Engineer: What surface does this minibinder cover on its target, the HicA-like toxin of a Chromatiaceae HicAB toxin-antitoxin system?

Analyst: A mostly helical face, where hydrophobic side chains lie among lysines and arginines. The structures and the effects on binding are all computed, with no experimental test behind them.

Engineer: The target sequence is MMVSTNPDVRALVRWALKQYPWLCLEPGSKHWRLRSERSQDFTPIPVSPSEFKVVKQLRAQIRRLAQQGRGLIDSKRR

The starting binder is MLEELDPFFAIFARLIRELARAAEAGDATRFERVLDRFDEERAEFYMTLFDILEAAGLSEEEEDRILREQYERVQRYRRRVDRLIERIRAAQ

A model of the two together, with the target as the first chain:
Amino acid sequence: MMVSTNPDVRALVRWALKQYPWLCLEPGSKHWRLRSERSQDFTPIPVSPSEFKVVKQLRAQIRRLAQQGRGLIDSKRR
Amino acid sequence: MLEELDPFFAIFARLIRELARAAEAGDATRFERVLDRFDEERAEFYMTLFDILEAAGLSEEEEDRILREQYERVQRYRRRVDRLIERIRAAQ
Repeated sequence: MMVSTNPDVRALVRWALKQYPWLCLEPGSKHWRLRSERSQDFTPIPVSPSEFKVVKQLRAQIRRLAQQGRGLIDSKRR
Repeated sequence: MLEELDPFFAIFARLIRELARAAEAGDATRFERVLDRFDEERAEFYMTLFDILEAAGLSEEEEDRILREQYERVQRYRRRVDRLIERIRAAQ
């Protein structure tokens, strides 16, 4: 199943999965989801037409998910 | 600032030439491998671009203007690749 019709979204998702092994893909009802195995948080993967704001938003979600569960939940001492 | 992105566009141009050569040779395995590389480099480009702009401390409006310009620049390369993909699929 295609995770998005947007080729830039597909490229970013593939990149993220290579960079952050604790992220995974899972199917949702209408959208694939990018999930952190460490935090159990996720973001739906957009399927909308190409536009730069979708790419910007997805990059922000990738960064958020990637930082969750990096071994430190206890304090702001990182 | 944006000069850091120049090597990416050289890489895009090189990868498109490699895609064209693989298509001419009918080498689907090579074509798919180079296509995967092109997608990977585009993702690296976007991550680098956003990092540069965040460090620059620009207003949201100026940041969005630069992002739109660079996004459209990359889309011209992506559309060239799409045409190569269509040619190969039509030749099958």

What happens with R42Y/Y46N/E54Q?

Analyst: All three sit on binder helix 2. R42 hydrogen-bonds to the backbone of target P7 and pairs with D8, Y46 hydrogen-bonds to D8 and lies against V55, and E54 pairs with target R59 and R63. The mutant ranks far lower than the start, which remains our reference, the best design so far. No reliable binding mode emerges. Losing the bonds around D8 may matter, but the substitutions cannot be separated.

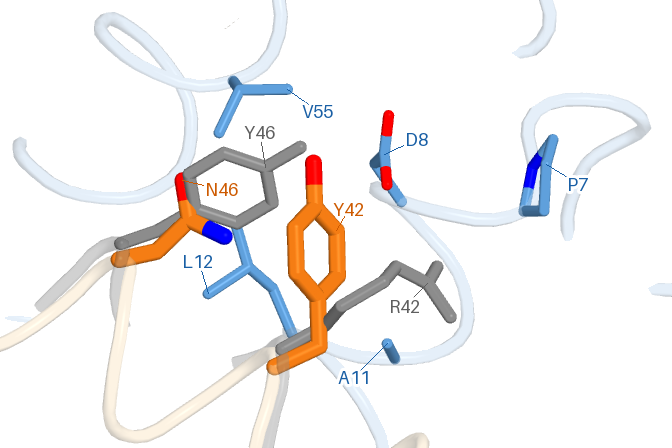
R42Y/Y46N overlaid on the reference pose, with old side chains gray, new ones orange, and target P7, D8 and V55 among the blue residues. Throughout, dashed lines are the polar contacts of just the one model drawn; the description keeps to bonds found in a majority of the models.

Engineer: What about L67F?

Analyst: L67, on binder helix 3, touches target F52 and K56. This mutant ranks higher and becomes the reference. F67 keeps both contacts and reaches target V55, as does binder Y71, which gives up its hydrogen bond to D8. Fuller coverage of this hydrophobic patch probably helps.

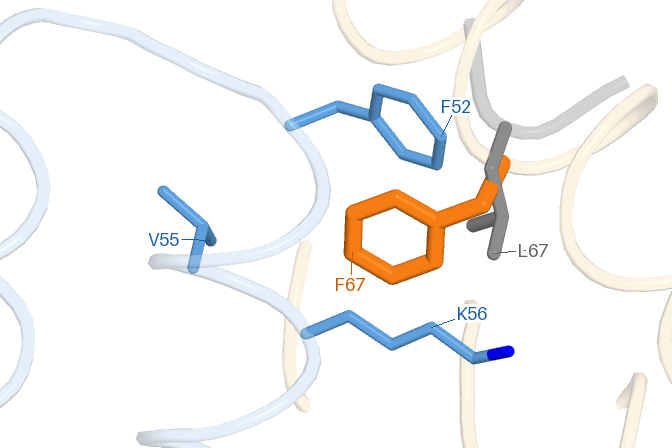
L67F beside target F52, V55 and K56.

Engineer: And D39S/Y46R/E54T?

Analyst: D39 grazes target A11 and R14, Y46 engages D8 and V55, and E54 pairs with R59. It ranks far lower, with no dependable placement. Arginine may substitute poorly for a packed ring on this positive surface, especially with two acids also gone.

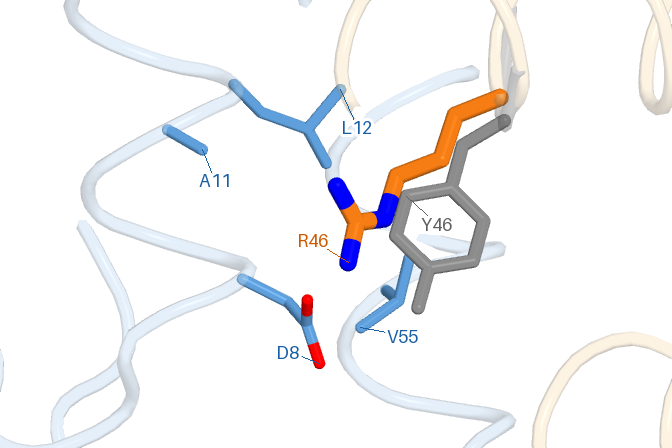
Y46R overlaid on the reference pose near target D8, A11, L12 and V55.

Engineer: How does E54Y/R68W/R78M fare?

Analyst: E54 pairs with target R59, while R68 and R78 on helix 3 rest against target F52 and P7. The result ranks far lower. The model cannot place it convincingly, so no contacts reveal which substitution is responsible.

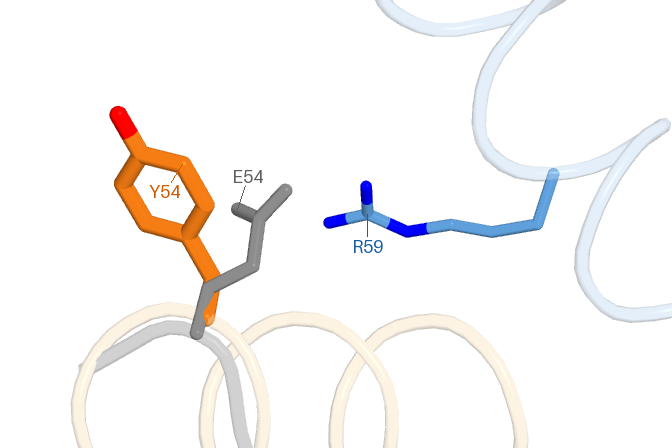
E54Y overlaid on the reference pose near target R59.

Engineer: What about R37L/R42S/M47D/I52A?

Analyst: R37 and I52 have no consistent target contact. R42 bonds to target P7 and D8, and M47 nestles among L12, W15, R59 and R63. This one ranks far lower and finds no clear pose. Burying aspartate beside leucine and tryptophan is a plausible cost, though not an isolated one.

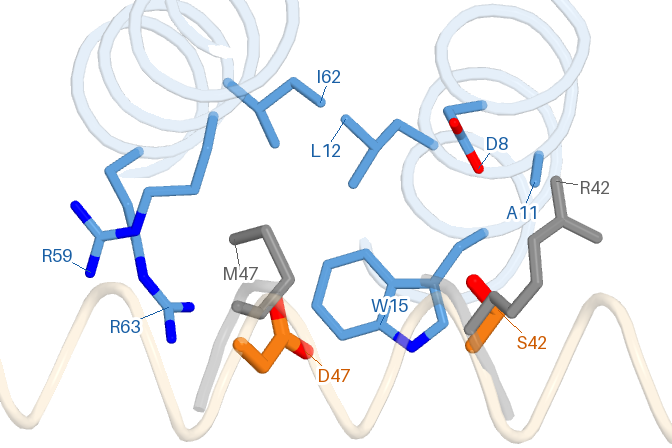
R42S/M47D overlaid on the reference pose near target D8, L12, W15 and R59.

Engineer: And E40D?

Analyst: E40, on helix 2, forms a salt bridge with target K18. The ranking is essentially unchanged, so the reference stays. D40 pairs with both R14 and K18, and binder D36 gains a backbone hydrogen bond with R14, but these additions bring no evident benefit.

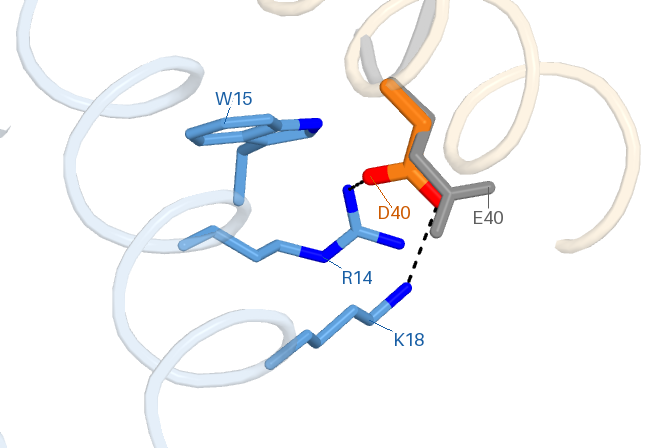
E40D beside target R14, W15 and K18.

Engineer: What does D36E/F50L/R65A/E86A do?

Analyst: F50, on helix 2, lies against target K56 and R59, while the others lack steady contacts in the reference. The mutant ranks far higher, and all four substitutions carry forward. The longer E36 reaches target R14 and K18, and L50 adds A60 to the old packing. Neither alanine engages the target. Better charge pairing and a closer fit may both contribute.

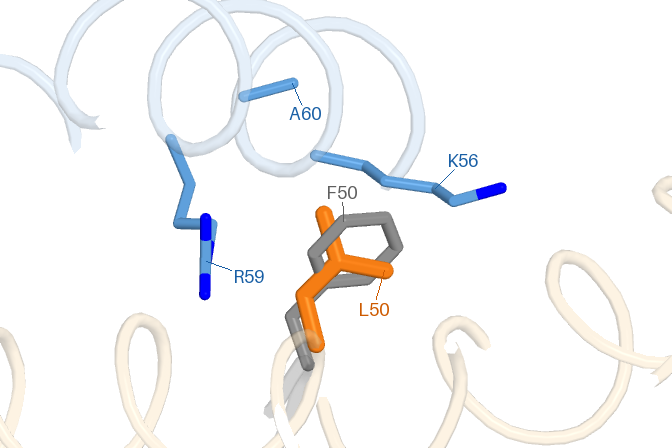
F50L beside target K56, R59 and A60.

Engineer: How about D39E/L50Y/E60R/F67S?

Analyst: D39 pairs with target R14, L50 touches K56, R59 and A60, E60 brushes K53 and K56, and F67 covers F52, V55 and K56. It ranks about level and is not kept. E39 adds target A11, R60 has no stable partner, and S67 retains only F52. Y50 now reaches V55, perhaps compensating for the ring lost at 67.

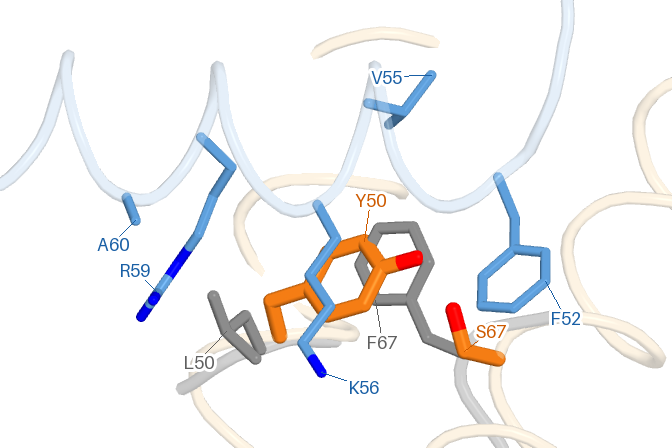
L50Y/F67S beside target F52, V55, K56 and R59.

Engineer: And E44M/F67V/Q75H?

Analyst: E44 hydrogen-bonds to target W15, lies against it and pairs with target R77. F67 covers the F52 patch, and Q75 hydrogen-bonds to target D8. The mutant ranks far lower, without a trustworthy pose. It may suffer from disturbing both hydrogen bonds while shrinking residue 67 with no compensating ring.

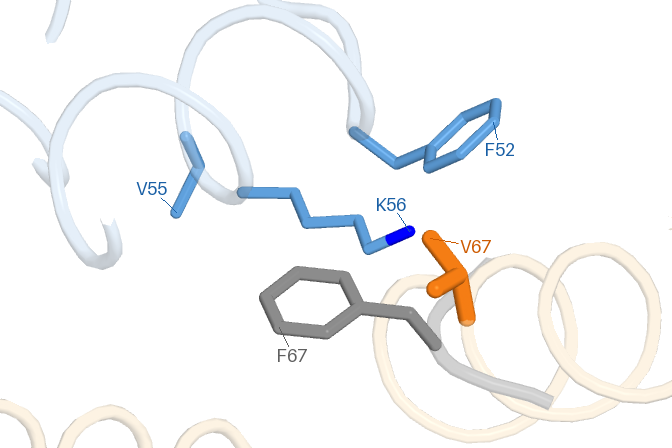
F67V overlaid on the reference pose near target F52, V55 and K56.

Engineer: What happens with D6E/E40D/R42V?

Analyst: D6, on helix 1, has no regular target contact. E40 pairs with target K18, and R42 bonds to P7 and D8. This ranks higher and becomes the reference. E6 stays uninvolved, D40 pairs with R14 and K18, and V42 only skims D8. Binder R78 takes up the hydrogen bond to P7, D39 meets A11, and E36 loses K18 but gains a backbone bond with R14. E40D alone is neutral in the earlier design, so the gain probably involves its companions or the changed background.

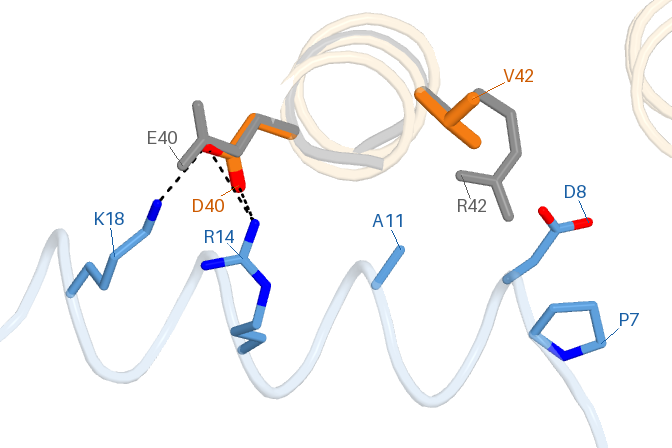
E40D/R42V beside target P7, D8, R14 and K18.

Engineer: What about D40E/A43F/Y46F/F67V?

Analyst: D40 pairs with target R14 and K18, A43 fits against L12 and W15, Y46 engages D8, V55 and R59, and F67 covers the F52 patch. It ranks far lower. The binder shifts, E40 loses its partners, and F46 and V67 touch only F52. F43 adds target A11, but its bulk may displace the helix, while F46 lacks the hydroxyl for D8.

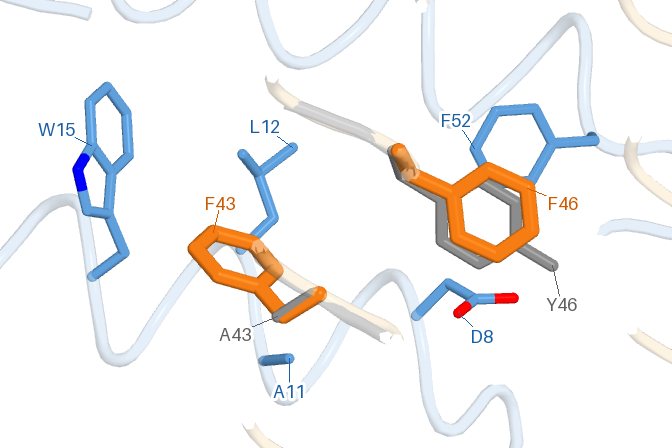
A43F/Y46F near target D8, L12, W15 and F52, with the old binder overlaid on the new pose.

Engineer: And V74K?

Analyst: V74, on helix 3, lightly touches target D8. This single substitution ranks far lower, even though K74 forms a salt bridge with D8. Other salt bridges appear, while binder D39 leaves A11 and backbone bonds with target R14 and R59 vanish. The contacts don't clearly explain the drop, though lysine might crowd the groups already around D8.

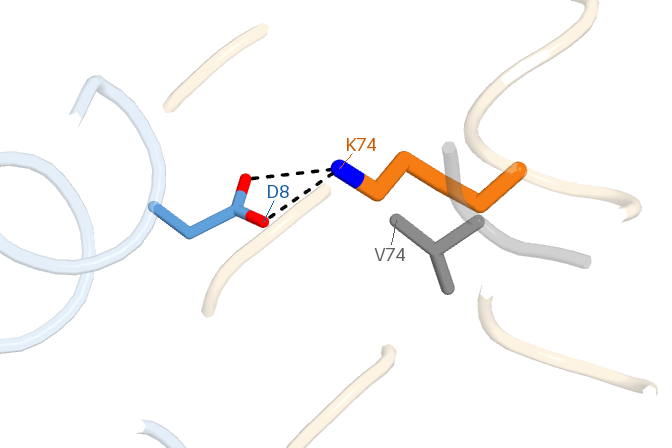
V74K beside target D8.

Engineer: How does Y46F/M47E/D51H/R78M do?

Analyst: Y46 and binder R78 both bond to target D8, with R78 also holding P7. M47 sits among target L12, W15, R59 and I62, and D51 pairs with R59 and R63. The mutant ranks far lower, and its placement is uncertain. Removing polar partners while putting charge into a hydrophobic site could account for that.

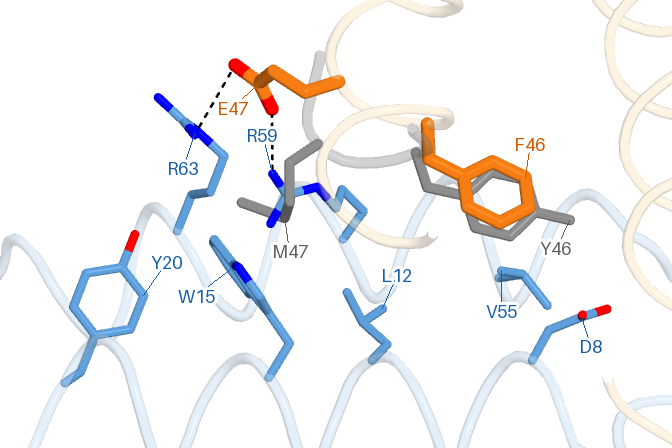
Y46F/M47E near target D8, L12, W15, V55 and R59.

Engineer: What about M47W?

Analyst: M47 fills that same site and makes a backbone hydrogen bond with target R59. Tryptophan ranks far lower. It keeps W15, R59 and I62 and reaches target R63 and R78, but loses L12. Binder E44 also stops packing against W15, and L50 leaves A60. The rigid ring probably fits less well than flexible methionine.

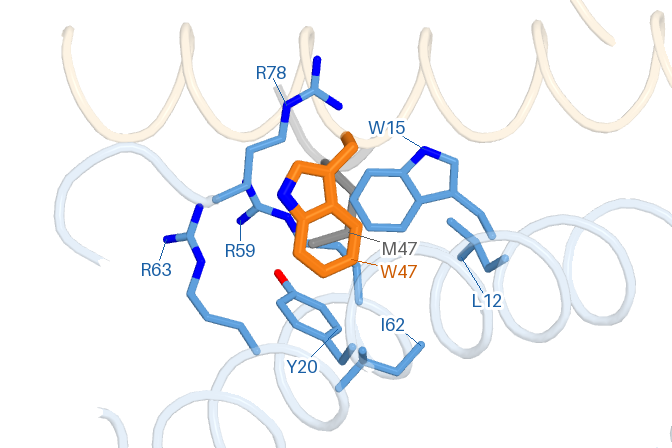
M47W among target L12, W15, R59, I62, R63 and R78.

Engineer: And L50H?

Analyst: L50 rests on target K56, R59 and A60. With histidine, the design ranks far lower. H50 hydrogen-bonds to R59 and trades K56 for R63, while binder D51 and E60 lose salt bridges with R59 and K53. Phenylalanine, leucine and tyrosine all reach K56 from here, so leaving it and disturbing nearby charge pairs may be the cost.

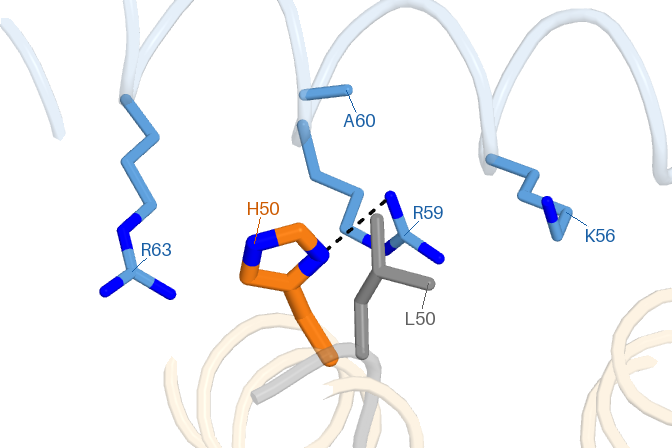
L50H beside target K56, R59, A60 and R63.

Engineer: What does E36F/E63N/D64S/Y71T do?

Analyst: E36 contacts target R14, E63 pairs with K56, and D64 with K53 and K56. Y71 bonds to the backbone of target E51 and covers F52 and V55. It ranks far lower, and the binder moves. F36 preserves the R14 contacts, but N63 touches F52 instead, S64 only grazes F52, and T71 just reaches D8. That suggests the losses on helix 3 are the main problem.

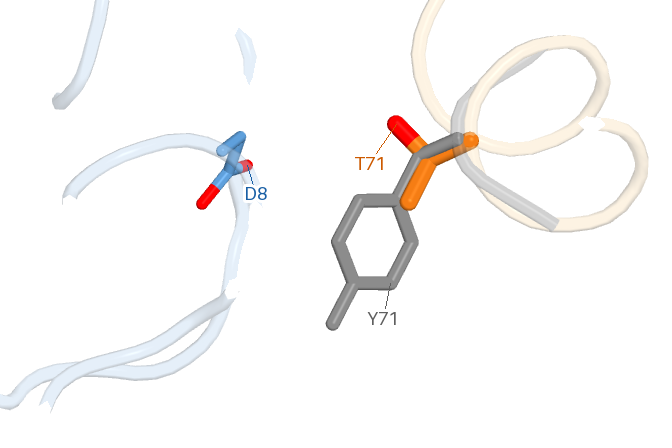
Y71T near target D8, with the old binder overlaid on the new pose.

Engineer: Which design comes out best overall?

Analyst: The one carrying D6E/D36E/E40D/R42V/F50L/R65A/L67F/E86A. It ranks far higher than the start and has a confidently predicted interface. Its sequence is MLEELEPFFAIFARLIRELARAAEAGDATRFERVLERFDDEVAEFYMTLLDILEAAGLSEEEEDAIFREQYERVQRYRRRVDRLIARIRAAQ

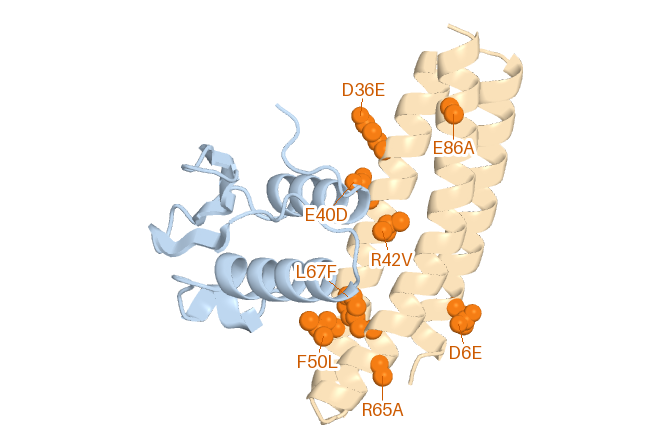
The final complex, with the target pale blue, the binder pale orange and the substituted side chains as orange spheres.

Engineer: So what does this target want from a binder?

Analyst: The predictions favor two helices with a fitted hydrophobic center and acidic edges. On helix 2, that means small A43 and flexible M47 against target L12 and W15, E44 bonded to W15, Y46 spanning D8 and V55, and L50 against K56 and A60. On helix 3, aromatic F67 and Y71 cover target F52 and V55, although the ring at 67 appears dispensable in a mutant with Y50. Binder acids at 40, 51, 60, 63 and 64 meet the target's lysines and arginines.

The predictions argue most directly against tryptophan at 47, histidine at 50 and lysine at 74, each of which adds contacts yet ranks far lower. Charge at 47, bulk at 43, replacing Y46 and stripping helix 3 of its acids and Y71 also look unfavorable, but that evidence comes only from combined substitutions.